Fitting a minibinder to a bacterial RES family NAD+ phosphorylase

This site asks one small protein to do several kinds of chemistry. A binder must pair its backbone with exposed strand edges, cover a leucine-rich helical patch, and accommodate the arginines and acidic residues scattered around both.

Target sequence: MPQYLRDRASSTEGSKLYGGRYNTKGAFGALYCGERPGVCSAELRKATAGRTLAPFVLASLRVKLQRVLDLTDRTVLRRLGVWSKDLVSPDWTLTQDLGRLAREAGFEALLVPSAAAPGRNLVIFPDHLDPASSVQLRAVKPVRI

Starting binder, 65 residues: MISKKEFEKLLKKVEKALKKGKLKKVSKKEIKELFKYMAKHPKKYKKFIKKKEAEVDILVPPKIK

Predicted complex (target, then binder):
């Protein structure tokens, strides 16, 4: 396993620099993971709409997390008054607020619906991991578009 | 830290505001206190807070030179 893949698979430099659905640009970084390779492939196809990008690889991570806020659970969404469609909206105001506030409150990650495909994303805040938690690179795979 | 009764009242206020997409009507400090209370009482709020042990995937960009 090349060392640069180990360093890059857990790096938040890109998400901190550009922001994401659940993290405000410049404020903190997050790791955006898919529960299935198809979710990541669909997100890449959406992001690259009609453009050729440098070759990406798909890294498989073993994660062990203690405090995950589950925003895909129907009961949780109902208790919070949050519509799943609002979590996949092109307007990131709500989702960036939720990510920031959850991170500040001590959650290690969010479990959220994917905006690109059926399935879920795990959005990890590596700077807030519990000492008992871990994120470990397991394998690399080709991206299938 | 807020009482249980204050927590339930705050939870209902947050639910109403989030359902309508009006997060600004509930102060961000109030939402933060709600999340902090939940995080400190994980057994009570298992529906909101889960442990997760899984295999997940992430896109790794090309090596930067």
């Amino acid at each position: 396993m090349p060392q640069y893949l180990r360093d890059r698979a857990s790096s938040t430099e890109g998400s901190k620099l550009y922001g994401g659905r659940y993290n405000t640009k410049g404020a903190f970084g997050a790791l955006y993971c898919g529960e299935r390779p198809g979710v990541c492939s669909a997100e890449l196809r959406k992001a690259t709409a009609g453009r050729t990008l440098a070759p990406f690889v798909l890294a498989s991570l073993r994660v062990k997390l203690q405090r995950v806020l589950d925003l895909t659970d129907r009961t949780v969404l109902r208790r919070l008054g949050v519509w799943s469609k609002d979590l996949v909206s092109p307007d990131w105001t709500l989702t960036q607020d939720l990510g920031r506030l959850a991170r500040e409150a001590g959650f290690e990650a969010l479990l959220v619906p994917s905006a690109a495909a059926p399935g879920r994303n795990l959005v990890i805040f590596p700077d807030h991991l519990d000492p008992a938690s871990s994120v470990q690179l397991r394998a690399v795979k080709p991206v299938r578009i | 830290m807020i009482s249980k009764k204050e927590f339930e009242k705050l939870l209902k206020k947050v639910e109403k505001a989030l359902k309508k997409g009006k997060l600004k009507k509930v102060s961000k400090k109030e939402i933060k206190e709600l999340f902090k209370y939940m995080a400190k009482h994980p057994k009570k709020y298992k529906k909101f807070i889960k442990k997760k042990e899984a295999e997940v995937d992430i896109l790794v960009p090309p090596k930067i030179k």

Every structure and binding outcome here is a computer prediction, with nothing measured. Each round mutates the reference, the best design so far, and is compared with it. Mutated residues belong to the binder, and the partners they touch belong to the target.

1. What happens when p.Phe48Met, p.Ala54Ile and p.Pro62Lys arrive together? Phe48 rests on Val76, Arg79 and Leu80, Ala54 pairs with Val63's backbone, and Pro62 touches target residues 54–56. The predicted effect is negative. Met48 keeps the packing partners but loses a backbone hydrogen bond to Asp70, Ile54 adds nothing, and Lys62 shifts toward Val57. No single mutation can be blamed.

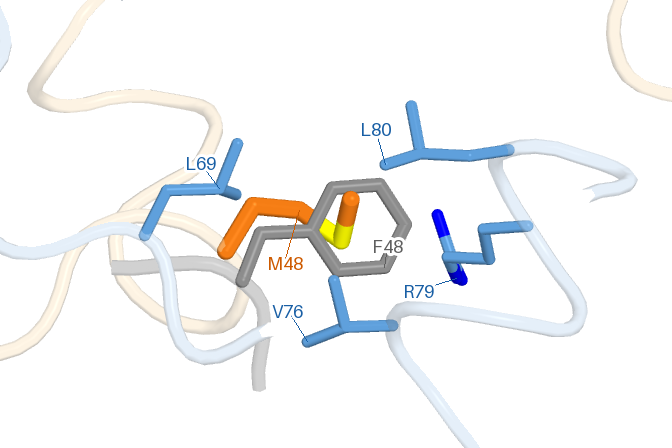
The p.Phe48Met site near Val76, Arg79 and Leu80, with the old side chain gray, the new one orange and target residues blue. In every panel, a dashed line is a polar contact in that particular model; only those that persist from model to model count as bonds in the text.

2. How does p.Lys52Gln fare? Lys52 forms a salt bridge with Glu35 and touches Leu122, but lies near the like-charged Arg120. The modelled interaction gets weaker. Gln52 retains only the backbone bond to Leu65, suggesting that the bridge and packing outweigh any repulsion.

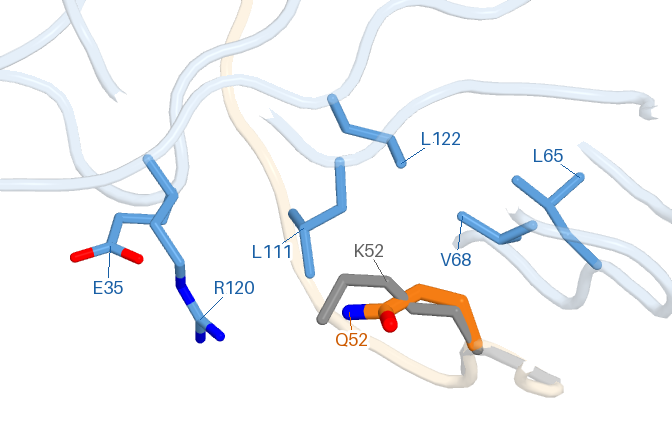
The p.Lys52Gln site with Glu35, Arg120 and Leu122.

3. What does p.Phe48Leu do to the ring's seat on Val76, Arg79 and Leu80? It is expected to reduce affinity. Leu48 keeps the Asp70 backbone bond but packs against Val76 alone, probably because it cannot span the same surface.

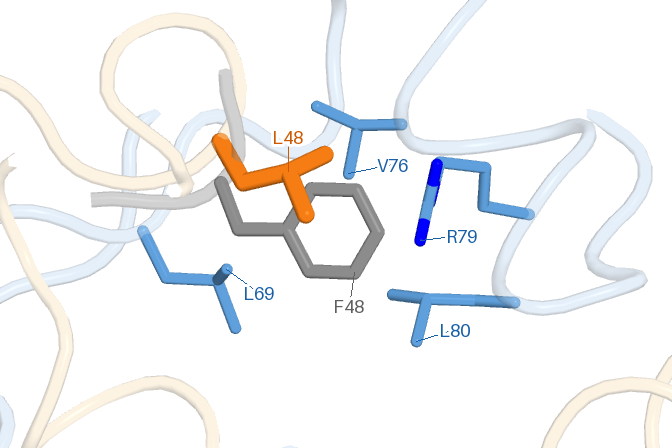
The p.Phe48Leu site with Val76, Arg79 and Leu80.

4. Does swapping isomers with p.Ile49Leu matter, where Ile49 touches Arg67 and Phe107? The variant is inferior by the score. Leu49 loses Arg67, and the binder's neighbouring Phe48 loses its Asp70 bond. Branching next to the backbone may help shape this loop.

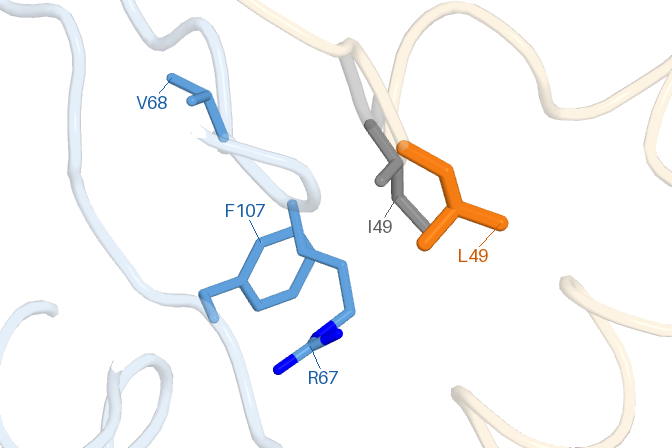
The p.Ile49Leu site with Arg67 and Phe107.

5. What comes of p.Lys47Thr, p.Ile49Trp and p.Glu53Gln? Lys47 touches Thr75, Ile49 meets Arg67 and Phe107, and Glu53 lies against Lys64 while bridging to Arg62. Predicted binding weakens. Trp49 finds no extra partners, Thr47 only grazes the target, and Gln53 gives up Arg62. Salt bridges from the binder's second helix also disappear, so lost charge pairing may contribute.

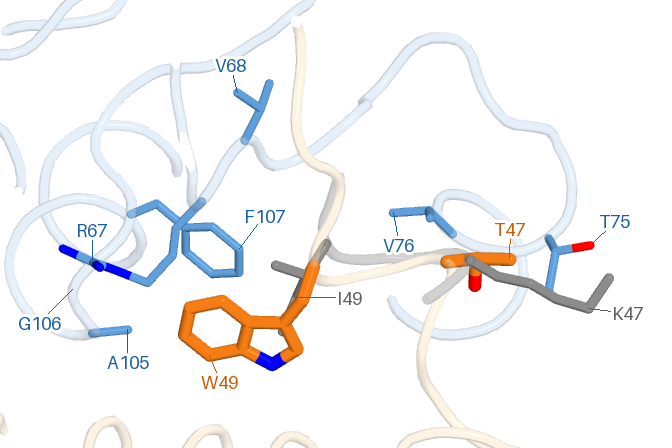
The p.Ile49Trp and p.Lys47Thr sites with Arg67, Thr75 and Phe107.

6. How does the second helix respond to p.Ile31Pro, at a residue lying against Leu101? The predicted effect is strongly negative, and the model cannot place the binder reliably. Proline lacks the amide hydrogen that helical bonding needs, so a disrupted helix is a plausible cause.

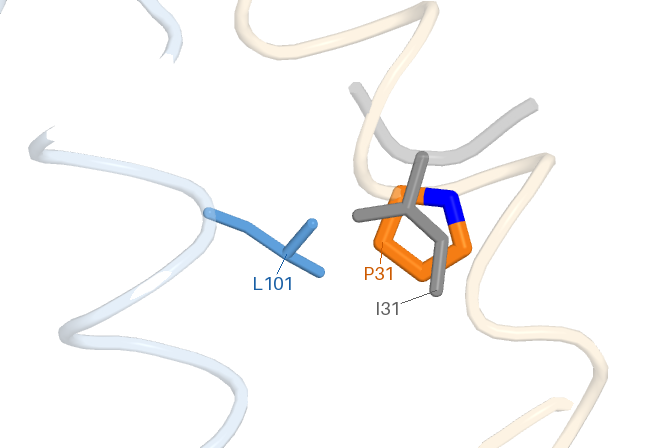
The p.Ile31Pro site beside Leu101.

7. What follows from p.Glu55Phe, p.Asp57Ile and p.Pro62Glu? Glu55 bridges to Arg138, Asp57 touches Gly34, Pro37 and Leu58, and Pro62 sits by Pro55 and Phe56. The trio is expected to reduce affinity. Ile57 gains neighbours, including Cys40, and Glu62 bonds to Pro55's backbone. However, Phe55 cannot form a salt bridge, and the binder's Lys52 and Ile58 shed contacts, which may offset those gains.

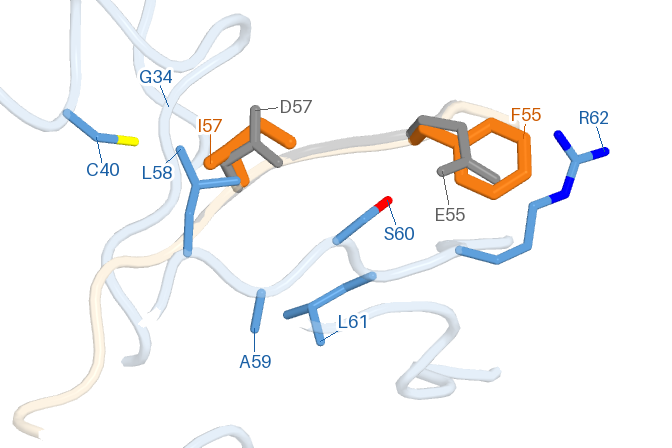
The p.Asp57Ile and p.Glu55Phe sites with Gly34, Cys40, Leu58 and Arg62.

8. How do p.Lys19Phe and p.Phe35Arg play out? Lys19 meets Gly81 and Trp83, while Phe35 nestles among Leu69, Leu98, Leu101, Ala102 and Phe107. This design is inferior by the score, with a pose too uncertain for reading contacts. A charge in that oily patch could be costly, though the two mutations are not separated.

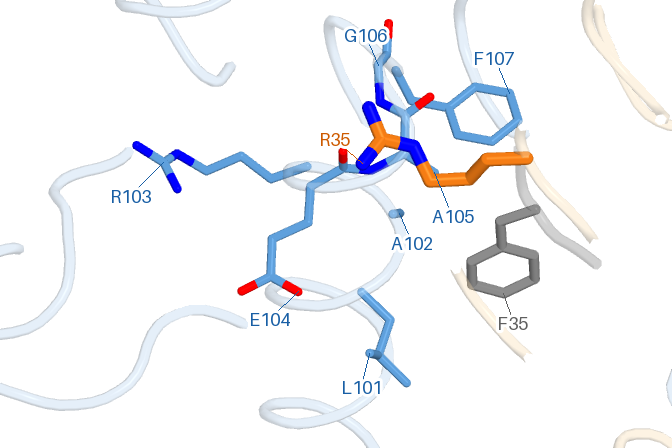
The p.Phe35Arg variant overlaid on the earlier pose, near Leu101, Ala102 and Phe107.

9. What about p.Glu15Thr, p.Lys28Tyr and p.Ile58Met? Glu15 touches Arg79 and Leu80, Lys28 bridges to Asp97, and Ile58 packs against target residues 31–33 and Leu61. The modelled interaction weakens. Thr15 hardly reaches Arg79, Tyr28 trades its bridge for Leu101 contact, and Met58 loses Tyr32. Any of these could contribute.

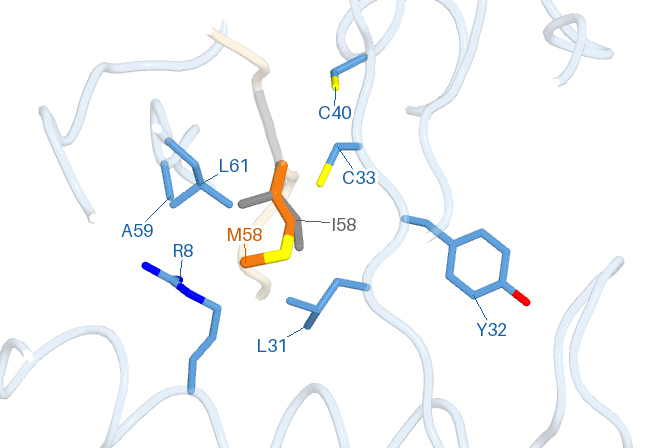
The p.Ile58Met site with Leu31, Tyr32, Cys33 and Leu61.

10. What is the effect of p.Leu23Ile and p.Met38Thr? Leu23 brushes Leu94 and Asp97, and Met38 skims Leu69. The prediction is negative. Ile23 moves against Gly81 and Trp83, while Thr38 has no lasting partner. The binder's Phe35 loses Phe107 and its Phe48 loses the Asp70 bond, hinting at an indirect cost.

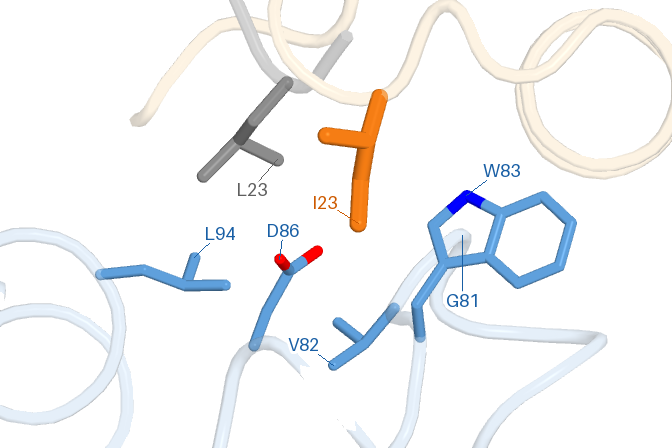
The p.Leu23Ile site near Gly81, Trp83 and Leu94, with the old binder overlaid on the new pose.

11. Where do p.Val56Thr, p.Pro61Glu and p.Ile64Gln lead? Val56 packs against Cys33 and Val63, Pro61 touches Phe56, and Ile64 has no regular partner. Expected affinity falls. Thr56 adds a hydrogen bond to Gly34's backbone, and the other two positions show no change in contacts. Burying a hydroxyl may be unfavourable, and the binder's Lys52 also loses its Glu35 bridge.

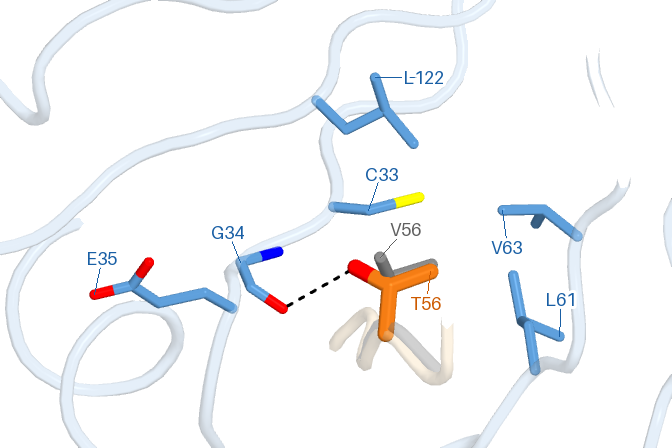
The p.Val56Thr site with Cys33, Gly34 and Val63.

12. What does p.Ile49Val change, removing one carbon beside Arg67 and Phe107? The predicted effect is positive, and this design becomes the reference. Val49 keeps both partners, while the binder's Lys47 gains a bridge to Asp73 and its Lys28 reaches Leu101. A smaller side chain that still branches next to the backbone may let the loop settle better.

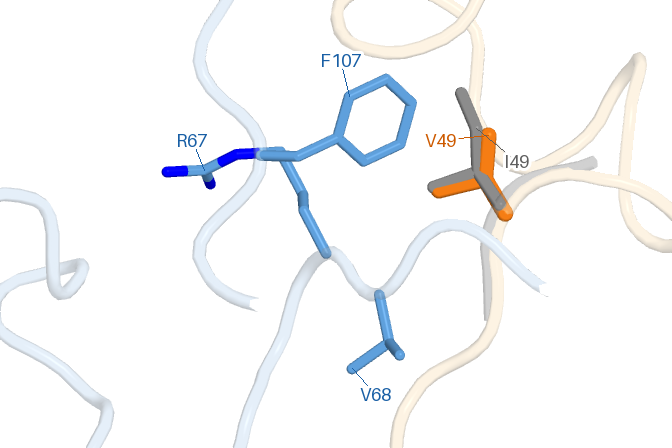
The p.Ile49Val site with Arg67 and Phe107.

13. How do p.Leu23Lys and p.Asp57Glu compare? Leu23 only grazes Leu94, while Asp57 touches Gly34, Pro37 and Leu58 and now bridges to Lys141. The pair is superior by the score, and both are carried forward. Lys23 has no stable partner, and Glu57 keeps all but Pro37. The binder's Glu55 bridges to Arg138, but the mutated residues' own contacts do not explain the gain.

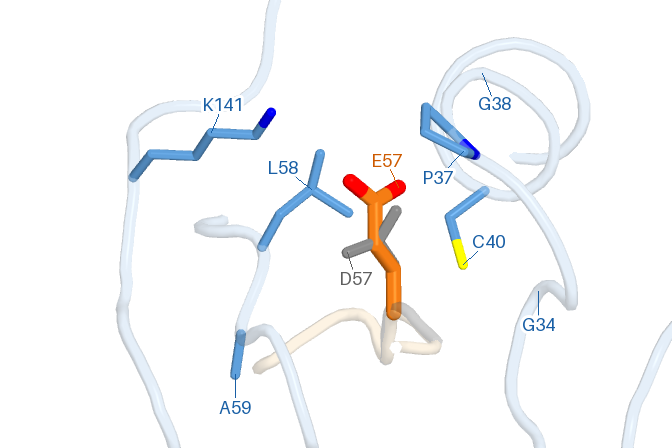
The p.Asp57Glu site with Gly34, Pro37, Leu58 and Lys141.

14. What results from p.Leu11Glu and p.Lys47Met, where Leu11 leans on Arg79 and Lys47 pairs with Asp73? The modelled interaction gets much weaker. Glu11 makes a salt bridge with Arg79, but Met47 exchanges its bridge for contact with Thr75. That loss, along with looser packing by the binder's Phe48 and second helix, may outweigh the new pair.

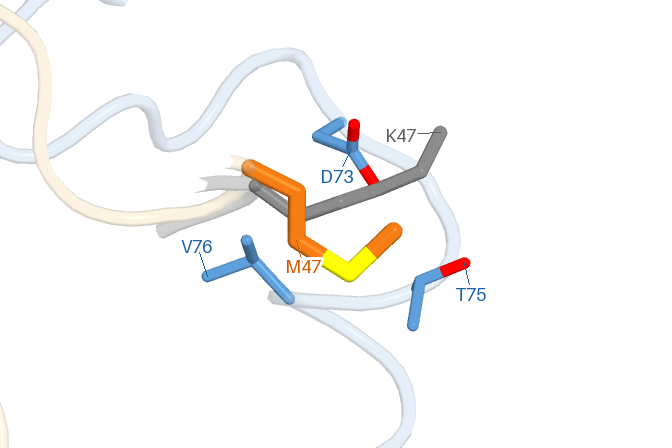
The p.Lys47Met site with Asp73 and Thr75.

15. What do p.Lys24Arg, p.Val49Ala and p.Lys50His bring? Lys24 has no consistent partner, Val49 touches Arg67 and Phe107, and Lys50 bridges to Asp70. They are expected to reduce affinity sharply. Arg24 stays free, Ala49 loses Arg67, and His50 replaces the bridge with a hydrogen bond. The binder's Lys47 also leaves Asp73, so this loop is probably less well anchored.

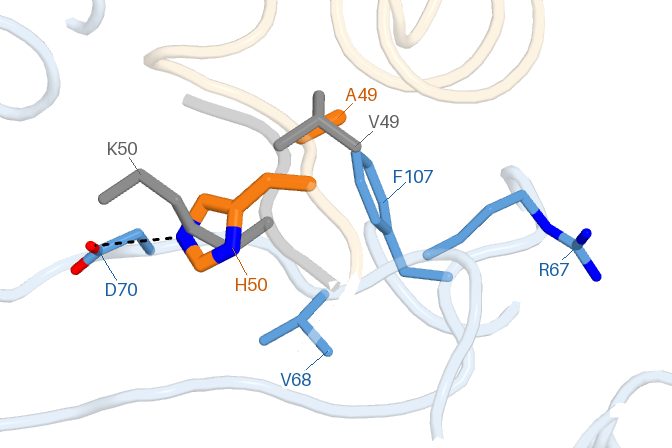
The p.Lys50His and p.Val49Ala sites with Arg67, Asp70 and Phe107.

16. Does length matter in p.Glu15Asp, given that Glu15 now bridges to both Arg78 and Arg79? The variant is inferior by the score. Asp15 holds only Arg79, apparently too short to reach both.

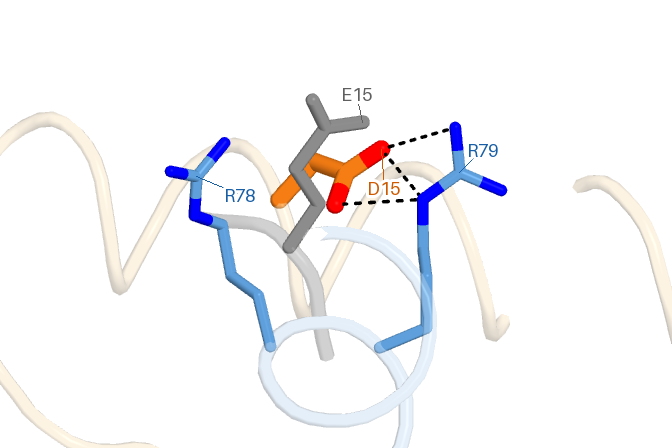
The p.Glu15Asp site with Arg78 and Arg79, with the old binder overlaid on the new pose.

17. What happens with p.Leu18Tyr, p.Phe35Ile and p.Pro61Thr? Leu18 touches Arg78, Gly81 and Trp83, Phe35 covers the patch around Leu80, Leu101 and Phe107, and Pro61 rests on Phe56. The set is expected to enhance affinity, and all three enter the reference. Tyr18 adds Leu77, and Thr61's backbone bonds to Arg8. Ile35 keeps only Leu80, but the binder's Leu34, Met38 and Phe48 gain contacts. The helices may have repacked, though no mutation earns the credit alone.

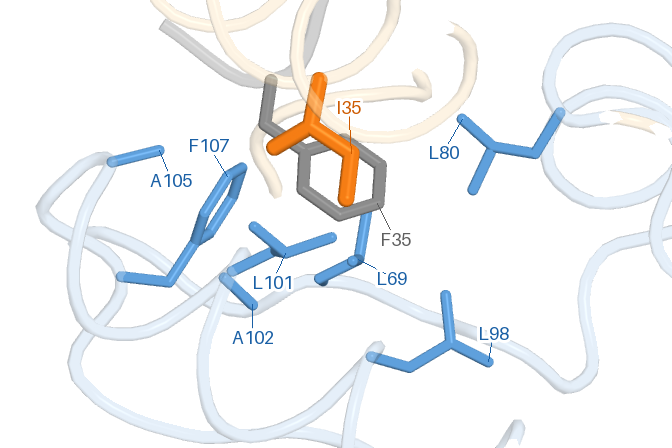
The p.Phe35Ile site with Leu80, Leu101 and Phe107.

18. How does the binder take p.Tyr45Gln and p.Lys51Leu? Tyr45 skims Arg79, and Lys51 lies against Gln66. The predicted effect is strongly negative. Gln45 still skims Arg79, while Leu51 turns to Leu65, Val68 and Leu122. The binder's Phe48 loses Leu69 and Leu80, suggesting that the new packing distorts the loop.

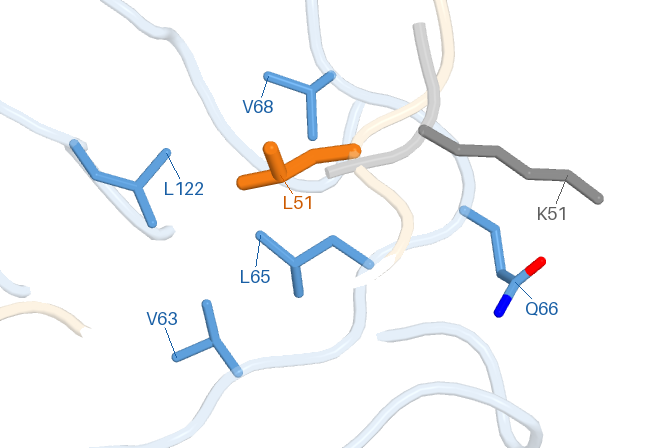
The p.Lys51Leu site with Leu65, Gln66, Val68 and Leu122.

19. What do p.Ala39Leu, p.Phe48Trp and p.Glu57Asp do together? Ala39 touches Phe107, Phe48 meets Leu69, Val76, Leu80 and Phe107, and Glu57 contacts Gly34, Pro37, Gly38 and Leu58. Modelled binding is far weaker. Leu39 adds Ala105, Trp48 touches only Val76 and Arg79, and Asp57 trades Pro37 and Gly38 for a bond to Ser60. Two enlarged side chains may crowd the hydrophobic patch.

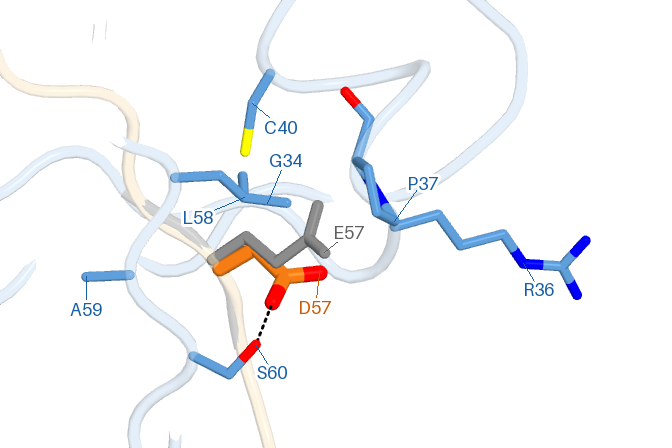
The p.Glu57Asp site with Gly34, Pro37, Leu58 and Ser60.

The best design overall comes from round 17. It carries p.Leu18Tyr, p.Leu23Lys, p.Phe35Ile, p.Ile49Val, p.Asp57Glu and p.Pro61Thr, has a confidently modelled interface, and is far superior to the start by the score.

Final binder: MISKKEFEKLLKKVEKAYKKGKKKKVSKKEIKELIKYMAKHPKKYKKFVKKKEAEVEILVTPKIK

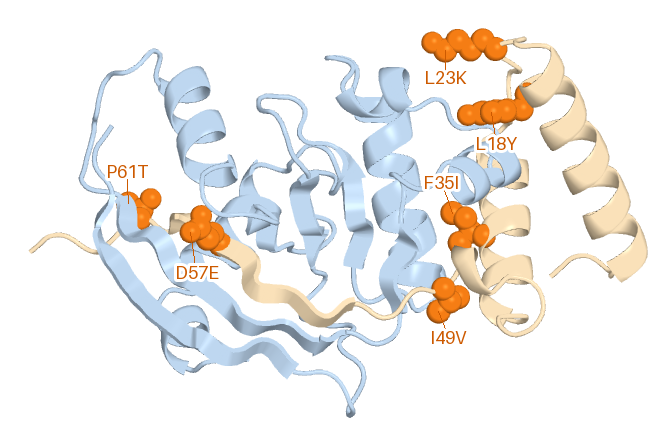
The final complex, with the target pale blue, the binder pale orange and side chains that differ from the start as orange spheres.

So what does this target want? The predictions favor a binder strand, residues 52–60, that pairs with the target's backbone and carries hydrophobic side chains at 56, 58 and 59. In the loop before it, they favor phenylalanine at 48 and a compact, branched valine at 49. They also favor lysine at binder position 52, facing the target's Glu35, and a full-length glutamate at 15, reaching Arg78 and Arg79.

Evidence from combined mutations is less certain. It favors lysines at binder positions 47, 50 and 51, glutamate at 57, tyrosine at 18 against the target's Trp83, and nonpolar residues at 31 and 35 beside its Leu101 and Leu80. The predictions argue against proline at binder position 31, against shortening or neutralizing the well-paired charges at 15 and 52, and against adding bulk at 48 or 49. Several variants gain contacts and still score worse, so judge each new contact by what it displaces.